Substitutions in a minibinder against a fatty acid kinase subunit A-like domain

The target was the fatty acid kinase subunit A-like C-terminal domain-containing protein from Actinomycetota, or possibly one domain of it: MQAGLAALVAFNPELSAEENETAMAEAAGRVATGAVTTAARDVRLNGRSVNAGQYVGLLDDEPVTGGSEFEPVARTILERLLAEPREVVTLLTGEEEPDLSGLLAELEQANPELEIEVHEGGQPHYPLLVSAE

The starting design was a 91-residue minibinder: METFEIEQEIEHRGRVYLMKGLLILDEESEDGLDFIFISHITEKDDDDKTYLFEGEYLESSSEEEVYRLAFKLFIIARSAFRSFLRKEDEQ

The binder's helix lay across the site, with Phe71 against target Leu92, Leu129, Val130 and Ser131, and Arg78 paired with target Glu117 and Glu133. Its fourth strand formed backbone hydrogen bonds with target Val9 and Phe11, while its first strand reached target His119, Gly121 and Gln123.

Nothing was assayed; all structures and effects on binding were predictions from a model. Each round made two binder substitutions in the working design, the best up to that point, and was compared with it.

1. Phenylalanine 4 to tryptophan and glutamate 59 to glutamine gave a predicted gain. On the first strand, Trp4 kept the contact with target Gln123, reached Leu92 and hydrogen-bonded to the Gly121 backbone, using an indole NH that phenylalanine lacks. Position 59 lost a marginal contact with target Gln2, and binder Glu63 gained a hydrogen bond to target His125. Tryptophan seemed the likelier contributor but was not tested alone. Both substitutions entered the working design.

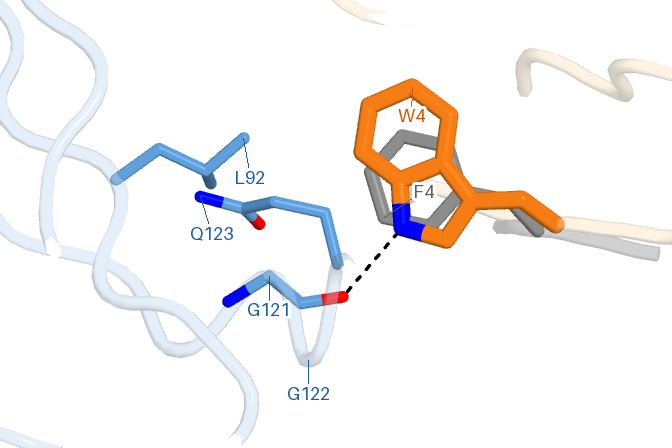
Phenylalanine 4 (gray) to tryptophan (orange), with target Leu92, Gly121, Gly122 and Gln123 in blue. Throughout, dashed lines are the polar contacts of just the one model drawn; the discussion ignores those that don't recur across predictions.

2. Tyrosine 57 to glycine and isoleucine 76 to leucine left the prediction about the same and were not kept. Leu76 covered target Ala27, Ala28 and Val31 just as its isomer had. On the fourth strand, Gly57 gave up the tyrosine's contact with target Ala3, perhaps offset by a new backbone hydrogen bond between binder Glu56 and target Ala7.

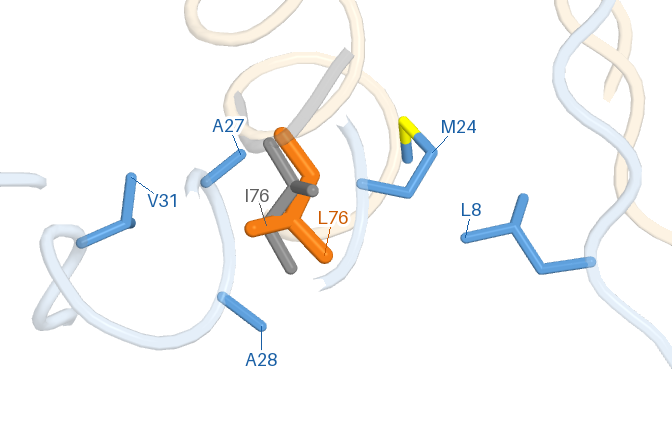
Isoleucine 76 to leucine, beside target Ala27, Ala28 and Val31.

3. Tyrosine 57 to leucine with isoleucine 75 to serine was neither favored nor disfavored. Leu57 made no lasting target contact. In the helix, Ser75 exchanged packing against target Val31 and Ser131 for a hydrogen bond to Ser131. Binder Arg78 also bonded to that serine but lost its salt bridge to target Glu117. These trades may have cancelled, and the working design stood.

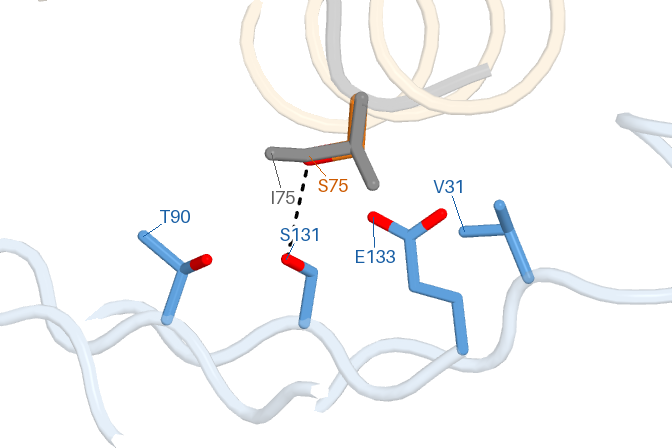
Isoleucine 75 to serine, near target Val31, Thr90 and Ser131.

4. For glutamate 5 to tyrosine and phenylalanine 71 to glutamate, the predicted effect was negative. Position 5 only grazed target Gly121 either way. Phe71 had touched target Thr33, Leu92, Leu129, Val130 and Ser131, whereas Glu71 reached just the leucines. Lost packing and a carboxylate set against hydrophobic side chains probably explained the result. Both were discarded.

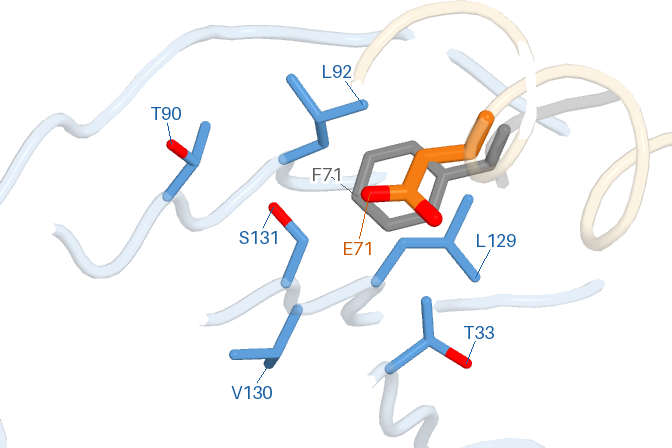
Phenylalanine 71 to glutamate, among target Leu92, Leu129, Val130 and Ser131.

5. Isoleucine 24 to phenylalanine and tyrosine 67 to histidine made little computed difference and were dropped. Position 24, on the second strand, lay outside the interface. The smaller His67 ring retained target Pro124 and Tyr126 but lost Gln123 and His125. Binder Trp4 also left target Leu92, and binder Glu63 lost its hydrogen bond. The contacts did not explain why these losses were tolerated.

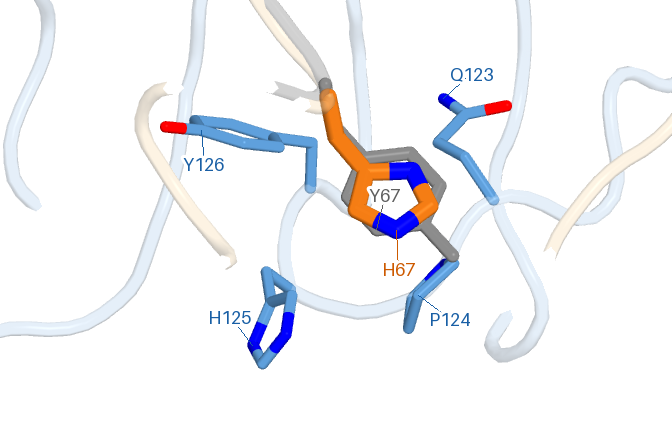
Tyrosine 67 to histidine, with target Gln123 through Tyr126.

6. Glutamate 64 to alanine and serine 83 to glutamate were neutral in the calculation, and neither was retained. Ala64 still rested on target His125 and Tyr126, and its hydrogen bond to Tyr126 came from the backbone, so the carboxylate appeared dispensable. Farther along the helix, position 83 merely brushed target Arg30, forming no salt bridge despite its new charge.

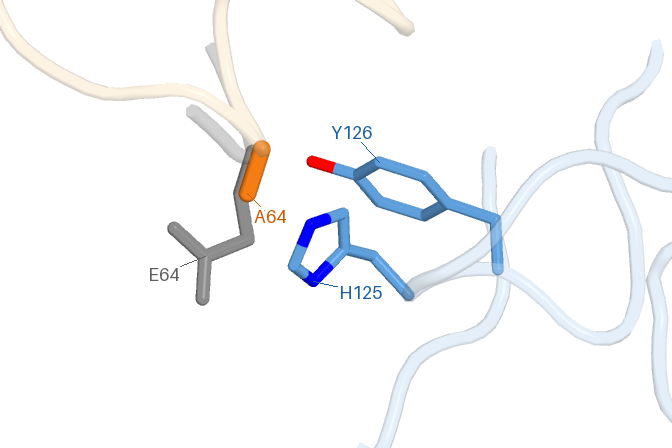
Glutamate 64 to alanine, beside target His125 and Tyr126.

7. Alanine 80 to tryptophan with phenylalanine 81 to leucine brought no clear predicted change. The bulky Trp80 added target Met24 to the existing Ala23 contact, but binder Phe84 lost target Leu15. Neither residue at position 81 engaged the target steadily. Packing seemed to have been redistributed along the helix, and the pair was set aside.

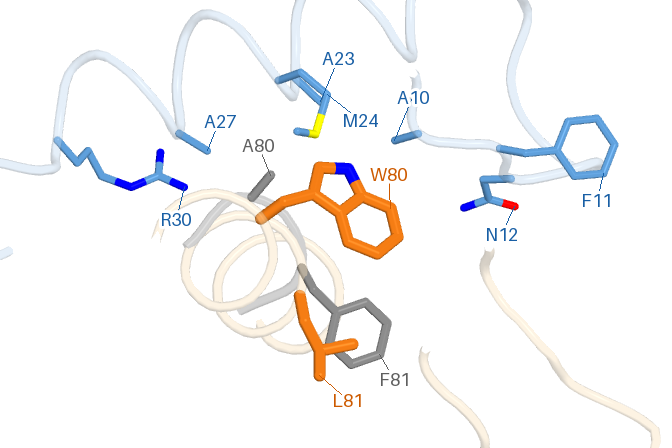
Alanine 80 to tryptophan and phenylalanine 81 to leucine, near target Phe11, Ala23 and Met24.

8. Glutamate 64 to alanine and isoleucine 75 to methionine came out level with the working design, which was kept. Ala64 again preserved its contacts, although binder Glu63 lost its hydrogen bond to target His125. The flexible Met75 stayed on target Ser131 and swapped Val31 for Thr90, apparently an even exchange.

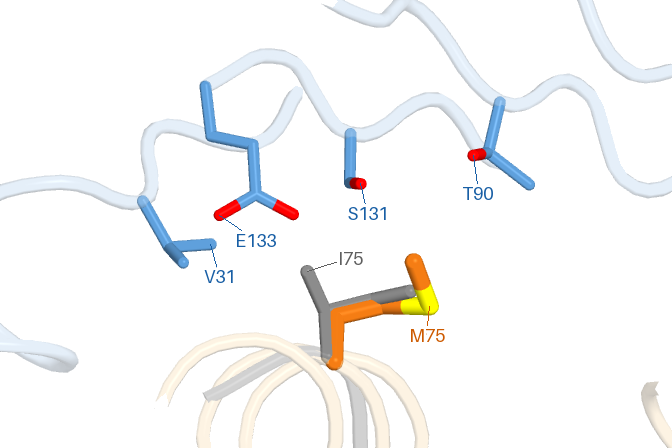
Isoleucine 75 to methionine, with target Val31, Thr90 and Ser131.

9. Isoleucine 6 to aspartate with glutamate 63 to proline was disfavored by the calculation and rejected. Ile6 had leaned on target Leu92, which Asp6 scarcely reached, and Pro63 lost the hydrogen bond and most of the contact with target His125. That bond had been lost harmlessly before, so likelier causes were the new charge near target Leu92 and Glu120, or proline's constraint on the helix.

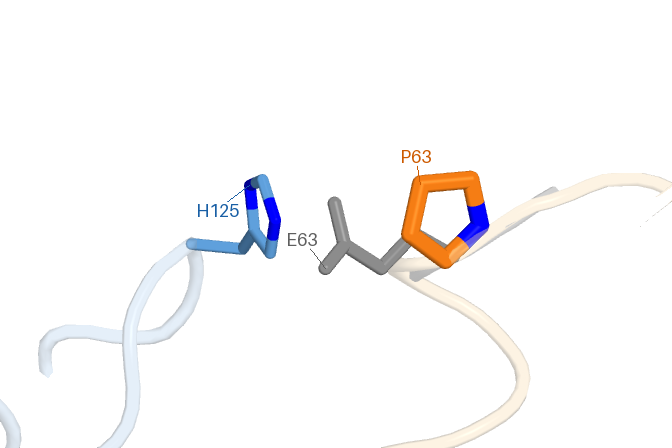
Glutamate 63 to proline, next to target His125.

10. Isoleucine 24 to alanine and phenylalanine 81 to glutamine produced a large predicted loss. Neither position had a stable target contact before or after, yet the binder shifted on the target, separating binder Ile6 from target Leu92 and binder Phe71 from target Thr33. Removing two large hydrophobic side chains may have weakened the binder's own core. Both were discarded.

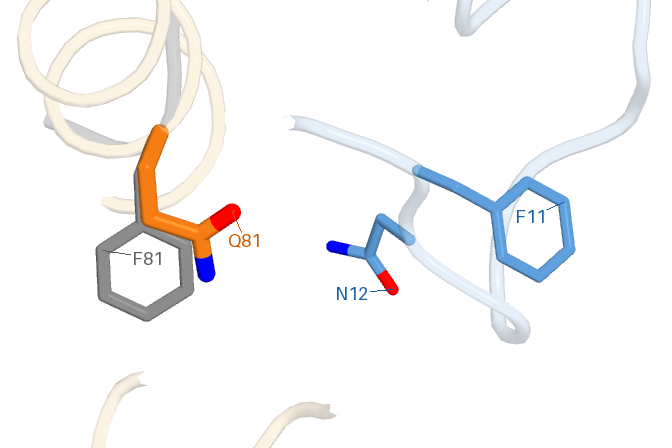
Phenylalanine 81 to glutamine, with target Phe11 and Asn12.

11. With isoleucine 36 to glycine and lysine 87 to arginine, the prediction hardly moved, so the working design stayed. Position 36, on the third strand, had no persistent target contact, and Arg87 lost the lysine's glancing contact with target Glu26. Binder Ile6 left target Leu92 here too, suggesting that this contact alone did not explain the previous two rounds.

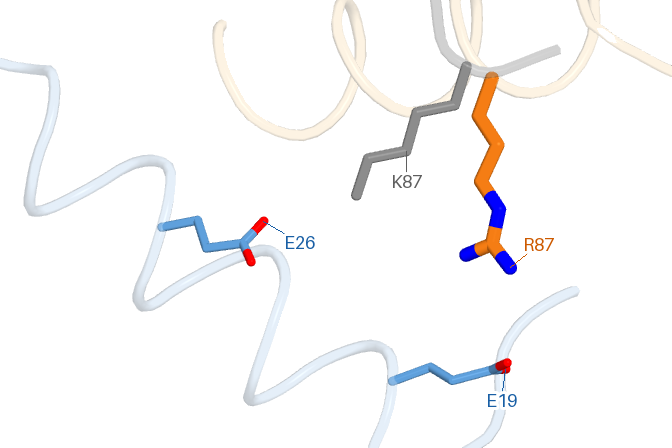
Lysine 87 to arginine, with target Glu19 and Glu26.

12. Glutamate 64 to alanine and phenylalanine 84 to lysine yielded neither a predicted gain nor a loss. Ala64 behaved as before. Phe84 had lain against target Asn12, Glu14 and Leu15, while Lys84 settled on target Phe11 and Asn12, its long aliphatic stem perhaps standing in for the ring. Neither was carried forward.

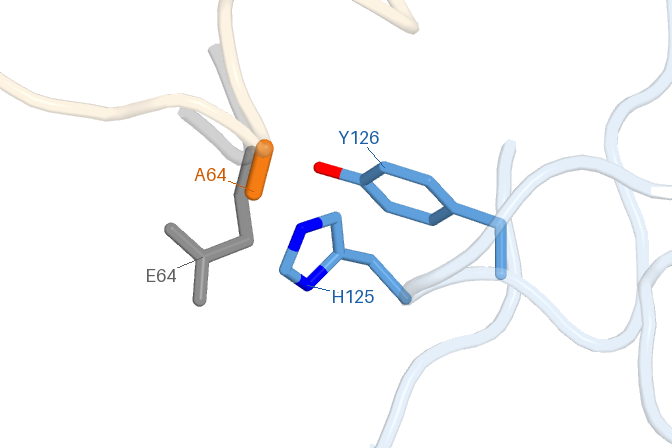
Glutamate 64 to alanine, shown with target His125 and Tyr126.

13. Glycine 55 to tryptophan and phenylalanine 71 to tyrosine had a neutral predicted effect and were not adopted. Trp55 packed against target Leu8 and Met24, where glycine had made little contact. Tyr71 kept the ring's contacts except target Thr33, and hydrogen-bonded to target Ser131 and the Thr90 backbone. The cost of removing water from its hydroxyl may have offset those bonds.

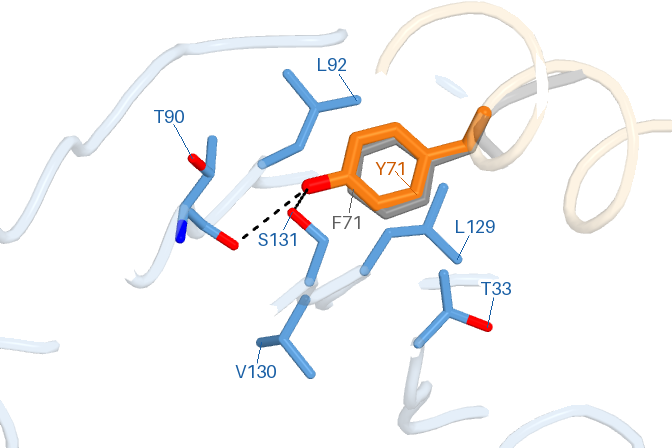
Phenylalanine 71 to tyrosine, among target Thr90, Leu92, Leu129 and Ser131.

14. The calculation was indifferent to isoleucine 24 to valine with arginine 86 to lysine. Val24 remained off the interface and preserved a branched hydrophobic side chain. Lys86 formed a salt bridge with target Glu87, which arginine had only skimmed, but such pairs often contribute little when exposed to water. The working design was unchanged.

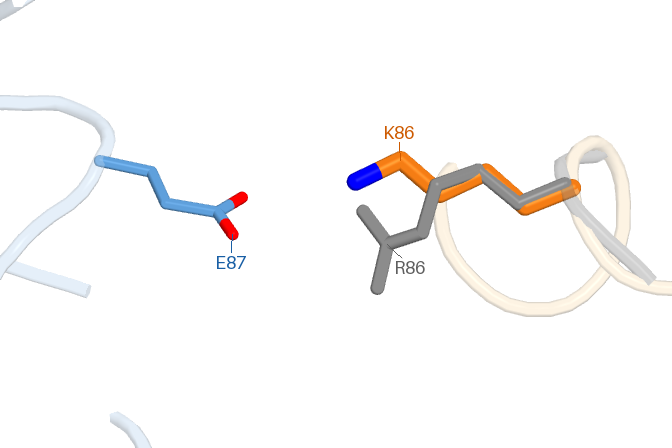
Arginine 86 to lysine, beside target Glu87.

15. Isoleucine 36 to leucine and leucine 52 to alanine left predicted binding much as it was and were dropped. Position 36 again stayed clear of the target. Leu52 had only faint contact with target Ala10 and Phe11 in the working design, while Ala52 made a backbone hydrogen bond with Phe11, an interaction that needs no large side chain.

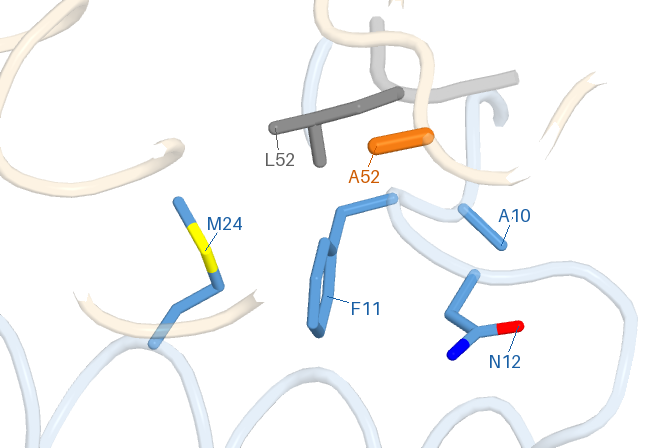
Leucine 52 to alanine, near target Ala10, Phe11 and Asn12.

16. For glutamine 8 to methionine and glycine 55 to isoleucine, the predicted effect was positive, and both joined the working design. Met8 lay against target His119 as glutamine had, but with a less polar surface. Ile55 formed a backbone hydrogen bond with target Val9, where glycine had only grazed Ala7 and Leu8. Binder Ser83 gained a bond to target Arg30, and binder Ile6 left target Leu92. Unlike glycine or tryptophan, isoleucine is beta-branched and may have steadied the strand pairing, though neither substitution was isolated.

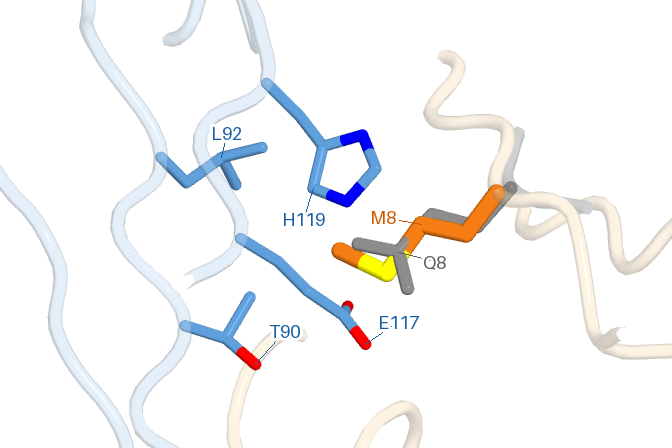
Glutamine 8 to methionine, with target Leu92, Glu117 and His119.

17. Phenylalanine 53 to leucine and isoleucine 75 to methionine roughly matched the new working design in the calculation. Leu53 lost the ring's packing against target Phe11 but kept the backbone hydrogen bond, possibly the more important interaction. Met75 again traded target Val31 for Thr90. Neither was kept.

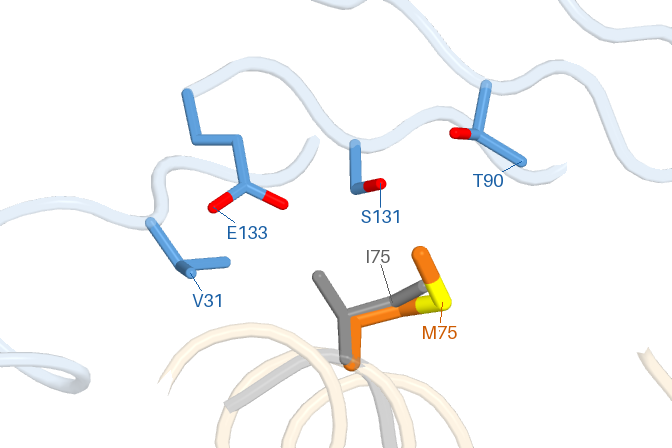
Isoleucine 75 to methionine, beside target Val31, Thr90 and Ser131.

18. Aspartate 31 to glutamate and phenylalanine 84 to tyrosine gave no appreciable predicted change and were not retained. Position 31 sat in a loop outside the interface. Tyr84 covered target Asn12, Glu14 and Leu15 as phenylalanine had, and its hydroxyl found no hydrogen-bond partner on the target.

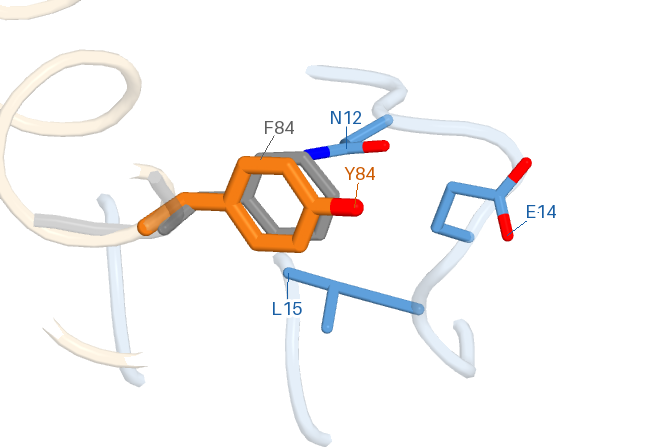
Phenylalanine 84 to tyrosine, with target Asn12, Glu14 and Leu15.

The best design came from round 16, carried Trp4, Met8, Ile55 and Gln59, and was favored over the start, with a confidently predicted interface: METWEIEMEIEHRGRVYLMKGLLILDEESEDGLDFIFISHITEKDDDDKTYLFEIEYLQSSSEEEVYRLAFKLFIIARSAFRSFLRKEDEQ

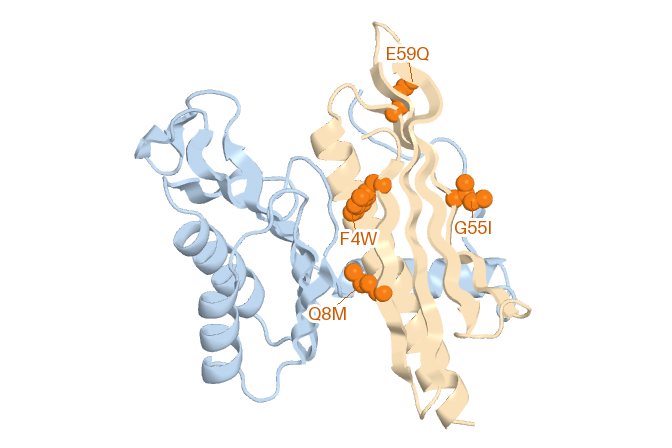
The final complex, with the target pale blue, the binder pale orange and the side chains that differ from the start as orange spheres.

Overall, the predictions favored a binder that combined helix packing with strand pairing. In the helix, position 71 suited an aromatic ring, phenylalanine or tyrosine, against target Leu92 and Leu129. Around it, binder Arg68, Lys72, Arg78 and Arg82 met the acidic target residues Asp60, Asp61, Glu117 and Glu133, although these charges were never varied. The favored substitution pairs placed tryptophan at binder position 4 by the target Gly121 backbone, methionine at 8 against target His119, and isoleucine at 55 in the strand paired with target Val9 and Phe11.

Binder positions 57, 64, 75 and 84 accepted quite different side chains, and extra contacts at 80 or 86 brought no predicted gain. The calculation disfavored pairs that put an acid at binder position 6 or 71, next to target Leu92. It most strongly disfavored removing hydrophobic bulk from binder positions 24 and 81 together, even though neither held the target directly.